Biochemist: What is the starting design, and how does it sit on its target?

Structural biologist: It is a nanobody against an HTH MarR-type domain-containing protein from Actinomycetes. All structures and binding effects here are predicted by computation rather than measured.

Biochemist: These are the sequences, each numbered sequentially rather than by an antibody scheme.

Target: MRGTSLTEAQRRVLAVLSHGGLLSIDQISRDAELTRLRARTIVSALRGRGLVAPGVGIGSGRYRITSSGLARARVRAA

Starting nanobody: QVQLVESGGGLVQAGGSLRLSCAASGFTFSRNYMAWYRQAPGKEREWVAAITPSGSSTRYADSVKGRFTISRDNAKNTVYLQMNSLKPEDTAVYYCNVILVEGPAGFEEYWGQGTQVTVSA

Predicted starting complex, target first:
């Protein structure tokens, strides 16, 4: 387990998702200020780490933060 | 220093309306996703609404959809929550929230002190 680093781009994606709701790659890209390709890659990486999960409906293209992702976002608050 | 200061809470009868404000300072407001949460007595804090940096997209908890509207004024560094058709179950302390990702400390979550909303039957 790599315990130390989320990149800034990964943190943007988690922050966008940590307020709730289900977001598509296009929405994540826009709100996290990433290209669509980078957003897709980052979401895939965060899914592999268990921090993000697909939303309602397989193949819906929407994603939500998991409880592990939320814990990660809140532990680093100043 | 990051500060979030909520205001606009109060006592209102069921069916009434209130508008909450959150004045933000100490960070680049227009670059950050903003949210409202609430905490009722004896319950955990729950997410209510969120808004994109530009205000182009909003999200709501199912319990408030159609009744609450989040908005923002980036010139005034303020986020709002318009609450209509209020119900007793909306009674809670309402908190403004931001998660900053752009500072040298990295990932930082901030909360305001909250503003009390009380809805009487």
């Amino acid at each position: 387990m790599r315990g130390t680093s989320l990149t800034e781009a990964q943190r943007r994606v988690l922050a966008v998702l940590s307020h709730g709701g289900l977001l598509s790659i296009d929405q994540i890209s826009r709100d996290a200020e990433l290209t669509r390709l980078r957003a897709r890659t980052i979401v895939s990486a965060l899914r592999g780490r268990g921090l993000v999960a697909p939303g309602v409906g397989i193949g819906s293209g929407r994603y939500r933060i998991t409880s592990s992702g939320l814990a990660r976002a809140r532990v680093r608050a100043a | 220093q990051v500060q979030l200061v909520e205001s606009g809470g109060g006592l209102v009868q069921a069916g009434g309306s209130l508008r909450l404000s959150c004045a933000a300072s100490g960070f680049t407001f227009s670059r950050n996703y903003m949210a409202w949460y609430r905490q009722a007595p004896g319950k955990e804090r729950e997410w209510v609404a969120a808004i994109t940096p530009s205000g182009s997209s909003t999200r709501y908890a199912d319990s408030v959809k159609g009744r609450f509207t989040i908005s923002r004024d980036n010139a005034k560094n303020t986020v709002y929550l318009q609450m209509n058709s209020l119900k007793p179950e909306d009674t809670a302390v309402y908190y403004c929230n931001v998660i900053l990702v752009e500072g040298p400390a990295g990932f930082e979550e901030y909360w305001g002190q909250g503003t009390q909303v009380t809805v009487s039957a």

Structural biologist: The binder's Y33, A35, W47 and A50 gather around target H19, while Y33 and T52 touch target D31. In CDR3, V101 and F107 lie against the helix carrying target R11, and E109 forms a salt bridge with target R74.

Biochemist: What does the swap Y33->R in CDR1 do?

Structural biologist: The predicted effect is strongly positive. Tyrosine rests against target V16, H19 and D31. Arginine still touches V16 and H19, but adds a hydrogen bond to H19 and a salt bridge with D31, plausibly suiting this polar patch better. Although binder E109 loses its salt bridge, this variant becomes the running best.

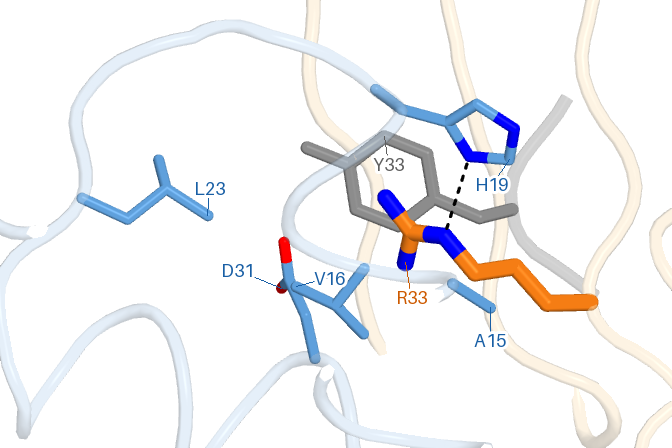
Y33->R near target V16, H19 and D31, with the old side chain gray, the new one orange and target residues blue. Each close-up shows one of several predicted models, with close polar atoms joined by dashes; only those that persist from model to model count as bonds in the text.

Biochemist: And R59->Y in CDR2?

Structural biologist: That is predicted to impair binding severely. In the running best, R59 lies along target L23 and Q27 and pairs with D31, despite the like charge of R30 nearby. Tyrosine cannot supply that positive charge, which may be why no reliable complex emerges.

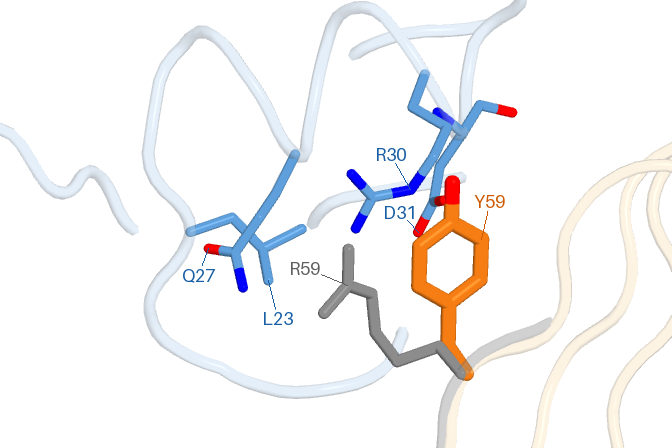
R59->Y laid onto the earlier pose, beside target L23, Q27, R30 and D31.

Biochemist: What about F107->H in CDR3?

Structural biologist: The predicted effect is strongly negative. Phenylalanine nestles among target L6, R11, L14, R72 and A73. Smaller, more polar histidine may suit that arrangement poorly, though the variant's placement is too uncertain to tell.

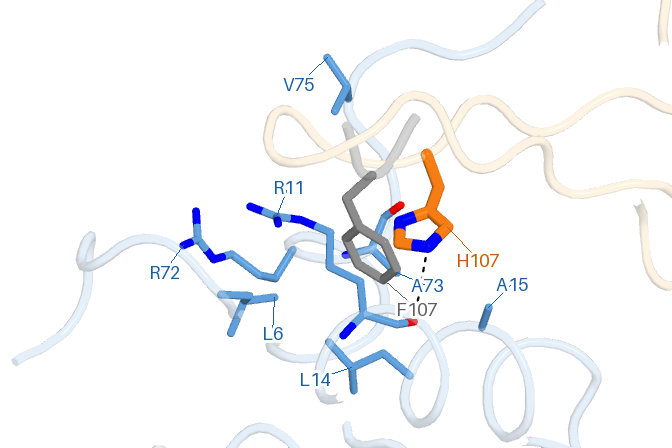
F107->H near target L6, R11, L14, R72 and A73.

Biochemist: How does T52->N in CDR2 fare?

Structural biologist: It is predicted to improve binding. Threonine simply touches target D31. Asparagine keeps that contact and hydrogen-bonds to E33 and the backbone of R30, so its longer amide seems to reach more polar partners. The running best now carries R33 and N52.

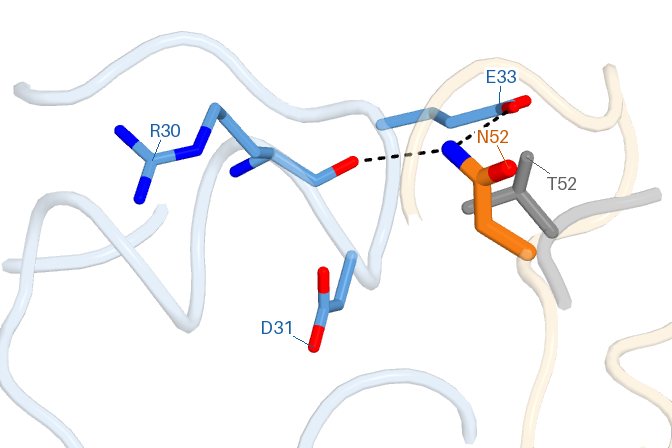
T52->N beside target R30, D31 and E33.

Biochemist: Suppose S54->D in CDR2 comes with V101->P in CDR3?

Structural biologist: Together they have a large negative predicted effect, with no dependable pose. S54 hydrogen-bonds to target E33, which could repel aspartate. V101 touches target R11 and R12 and bonds to R11 through its backbone, which proline could distort. Either swap might be responsible.

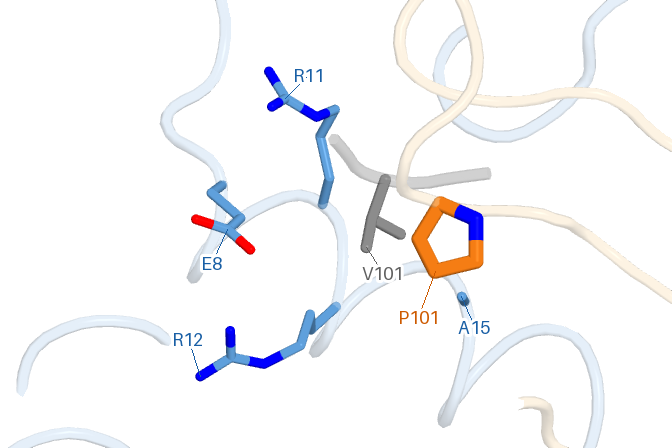
V101->P near target E8, R11 and R12.

Biochemist: And R33->K with Y110->E in CDR3?

Structural biologist: This variant is predicted to impair binding greatly. Lysine keeps the hydrogen bond to target H19 but loses the D31 salt bridge. Y110 lies against target R76, A77 and A78, whereas glutamate finds no lasting partner. Both losses could matter.

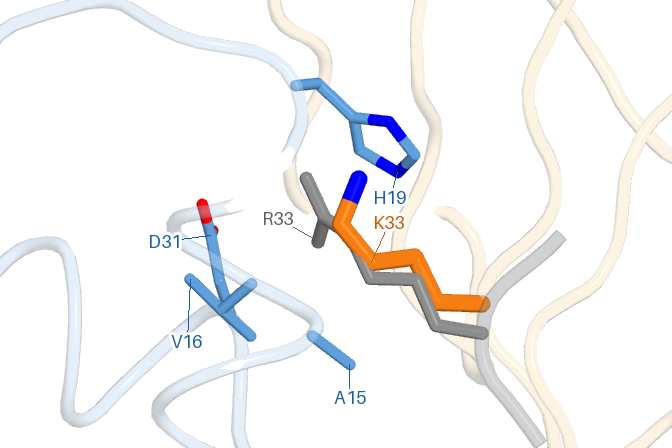
R33->K near target V16, H19 and D31.

Biochemist: What if R33->K is paired with S54->G?

Structural biologist: The predicted effect is strongly negative again. This time lysine keeps the D31 bridge but loses the H19 hydrogen bond, hinting that it struggles to serve both as arginine does. Glycine also gives up serine's bonds to target E33 and only grazes it, so the blame cannot be assigned.

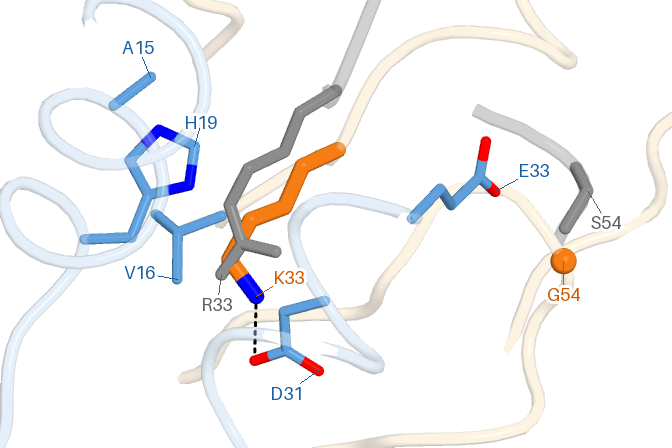
R33->K and S54->G with target V16, H19, D31 and E33.

Biochemist: How about P53->T and S54->L in CDR2?

Structural biologist: They are predicted to impair binding. Threonine adds hydrogen bonds to target E33, which proline only touches, but leucine loses serine's bonds there. Binder R33 also loses its bonds to H19 and D31, and binder R31 its salt bridge with target E8. The local gain apparently cannot cover those losses.

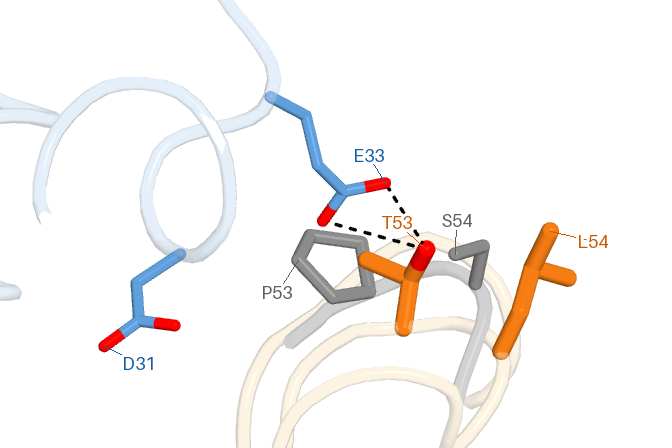
P53->T and S54->L beside target D31 and E33.

Biochemist: What does V101->L do alone?

Structural biologist: Its predicted effect is negative, and large. Leucine keeps valine's contacts with target R11 and R12, so these don't explain the result. Elsewhere, binder R31 parts from target E8 and Y37 loses its bond to H19; perhaps the extra bulk shifts the binder.

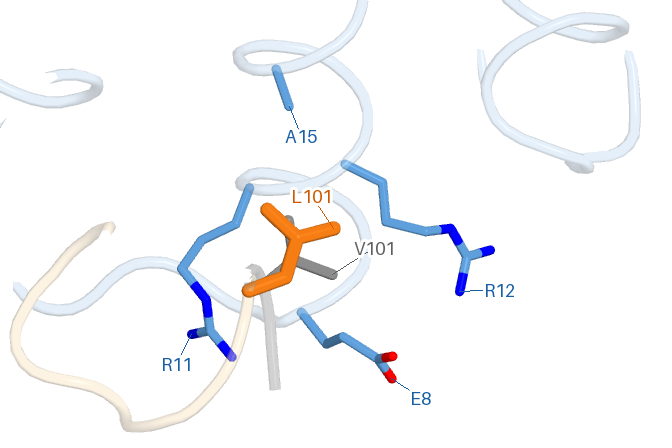
V101->L near target E8, R11, R12 and A15.

Biochemist: And R31->K with R33->G, both in CDR1?

Structural biologist: The predicted effect is about neutral, and the running best stays. Position 31 loses its salt bridge with target E8, and position 33 its hold on V16, H19 and D31. Binder N52 gains contact with E33 and R59 bonds to the backbone of G20, but that hardly explains the tolerance. Those CDR1 salt bridges are apparently not indispensable.

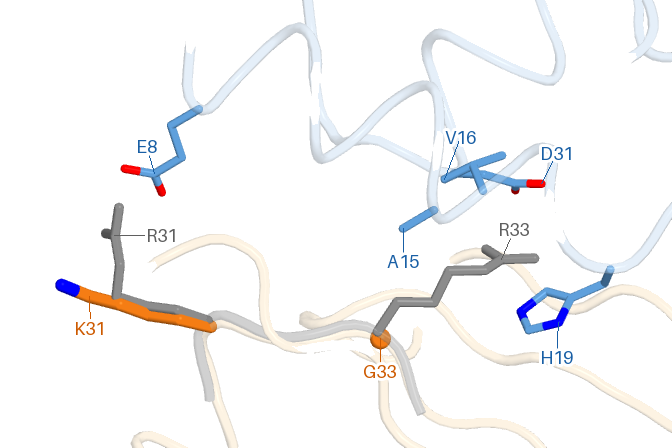
R31->K and R33->G with target E8, V16, H19 and D31.

Biochemist: What happens with R59->A and V101->M?

Structural biologist: They are predicted to impair binding sharply, and the complex becomes uncertain. Alanine cannot reach along target L23 and Q27 or pair with D31 as arginine does. Methionine puts a longer chain where valine meets R11 and R12. Their effects cannot be separated.

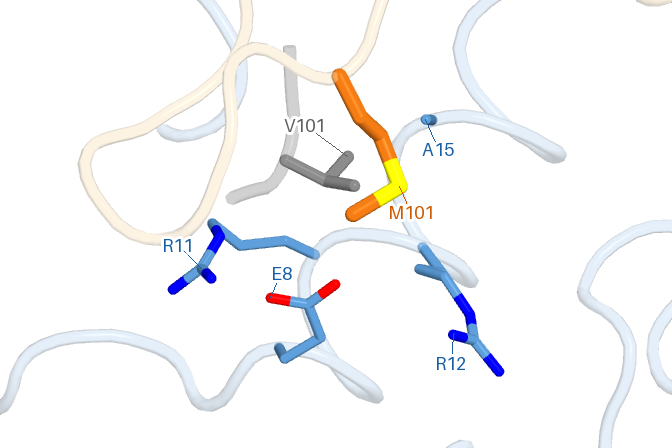
V101->M near target E8, R11 and R12.

Biochemist: What about F107->H together with E108->A in CDR3?

Structural biologist: The predicted effect is positive. Histidine leaves phenylalanine's site around target R11, L14 and A73, and its backbone bonds to R76. Alanine gives up glutamate's salt bridge with R76 but lies against R74, V75 and R76, taking over the backbone bond to R74 from position 107.

The loop seems to slip into a new register, which might explain why histidine fares differently here. Alanine is never tried alone, so the credit goes to the pair. Both join R33 and N52 in the running best.

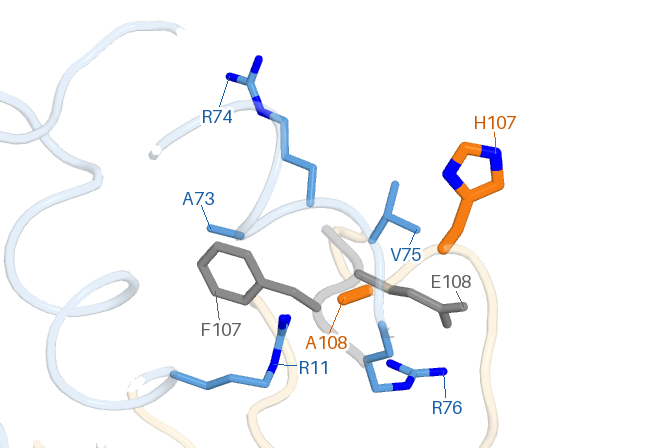
F107->H and E108->A with target R11, A73, R74, V75 and R76, the old binder laid onto the new pose.

Biochemist: How do R59->F and V101->F fare?

Structural biologist: A large negative effect is predicted, without a trustworthy pose. Phenylalanine at 59 cannot form arginine's salt bridge with target D31. At 101, a ring may crowd the spot where valine now meets target E8, R11 and R12. Either could be enough.

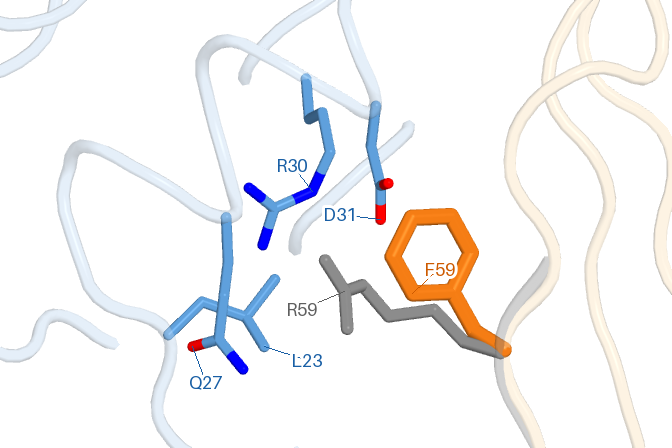
R59->F laid onto the earlier pose, beside target L23, Q27, R30 and D31.

Biochemist: And R33->K by itself?

Structural biologist: It is predicted to impair binding markedly. Arginine touches target V16 and bonds to both H19 and D31, while the lysine variant has no convincing placement. Keeping the charge is thus not enough. Since glycine was tolerated alongside K31 in an earlier background, lost bonds alone don't explain this.

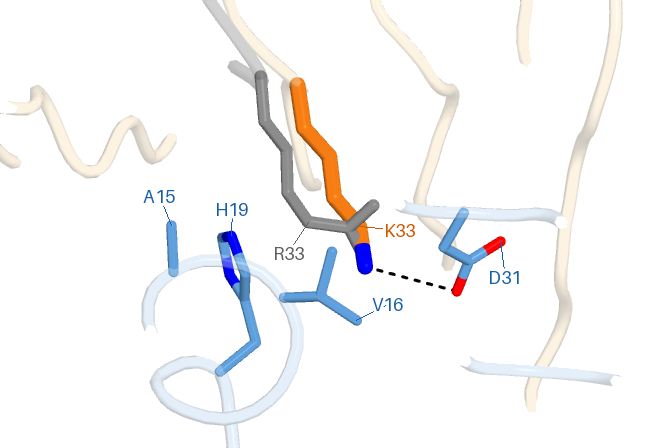
R33->K near target A15, V16, H19 and D31.

Biochemist: What about S54->Q with G106->R in CDR3?

Structural biologist: The predicted effect is strongly negative, and the binding mode is unresolved. Glutamine may be too long to reproduce serine's bonds to target E33. G106 bonds backbone to backbone with target R76, where arginine would add bulk and like charge. Neither explanation is tested separately.

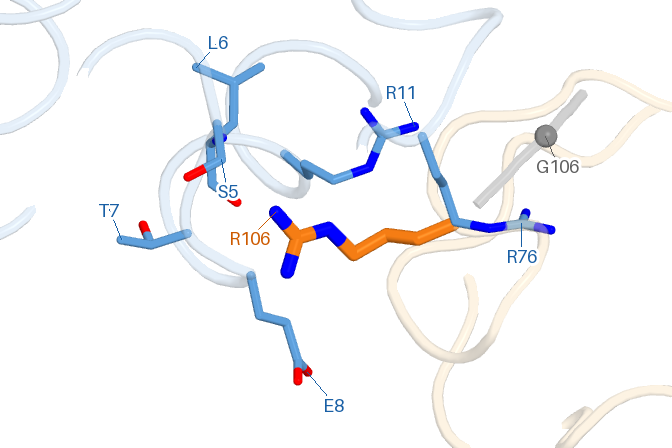
G106->R laid onto the earlier pose, near target E8, R11 and R76.

Biochemist: And L100->F in CDR3?

Structural biologist: This swap is predicted to impair binding heavily. Leucine rests against target R76 while its backbone bonds to R11. A rigid ring may disturb that fit, though no credible pose is available to show it.

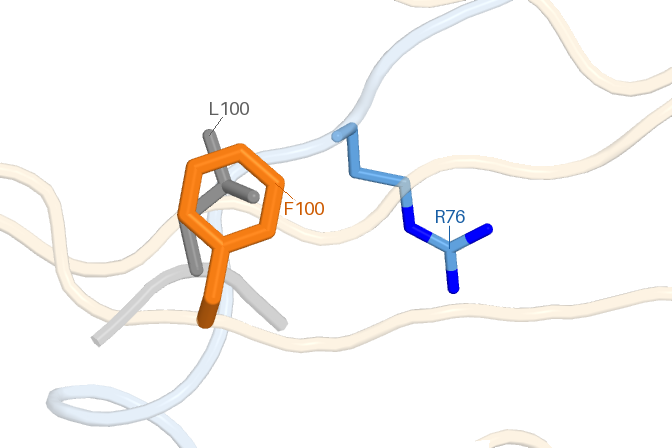
L100->F beside target R76.

Biochemist: What does R59->H do?

Structural biologist: Its predicted effect is strongly negative, with no settled complex. Histidine is shorter and mostly uncharged, so it probably cannot replace arginine's reach along target L23 and Q27 or its salt bridge with D31.

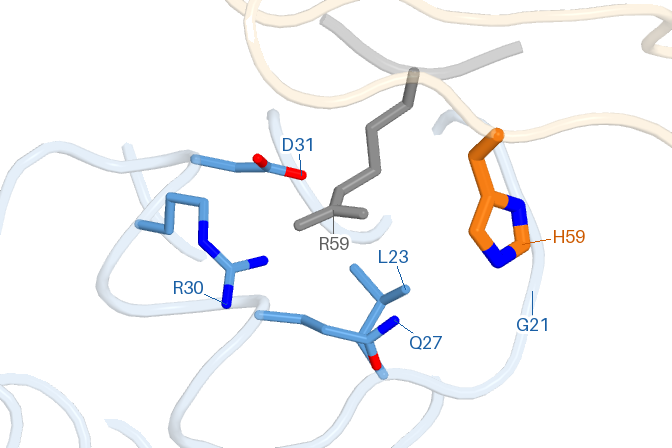
R59->H near target L23, Q27, R30 and D31.

Biochemist: Which design is best overall?

Structural biologist: The one carrying Y33->R, T52->N, F107->H and E108->A. It is predicted to bind far better than the start, and its interface is modelled with confidence.

Final nanobody: QVQLVESGGGLVQAGGSLRLSCAASGFTFSRNRMAWYRQAPGKEREWVAAINPSGSSTRYADSVKGRFTISRDNAKNTVYLQMNSLKPEDTAVYYCNVILVEGPAGHAEYWGQGTQVTVSA

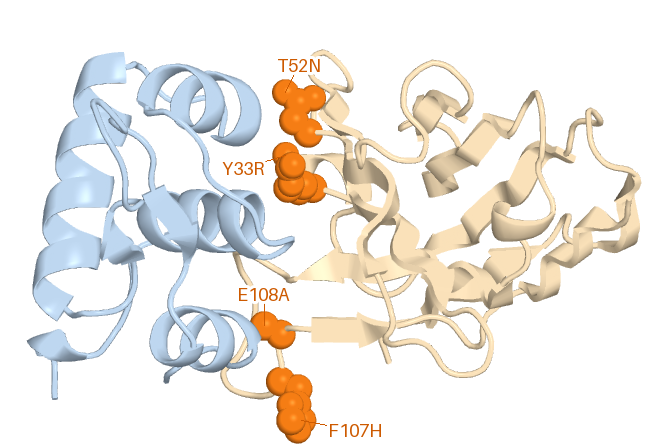
The whole final complex, with the target pale blue, the binder pale orange and the side chains that differ from the start as orange spheres.

Biochemist: So what does this target want from a binder?

Structural biologist: The predictions favor arginines at binder positions 33 and 59 facing target D31, with Y37, W47 and A50 around target H19. Position 59 looks especially strict, as every variant replacing it fares much worse. Near target E33, they favor compact hydrogen-bonding side chains, N52 and S54.

In CDR3, they favor leucine at 100 and valine at 101 by target R11. The H107 and A108 pair goes with a backbone lying along target R74 to R76, and E109 pairs with R74.

They disfavor lysine at 33, bulkier residues at 100 or 101, and histidine at 107 without its alanine neighbour. Replacing S54, G106 or Y110 also looks risky, though that evidence comes only from combined swaps.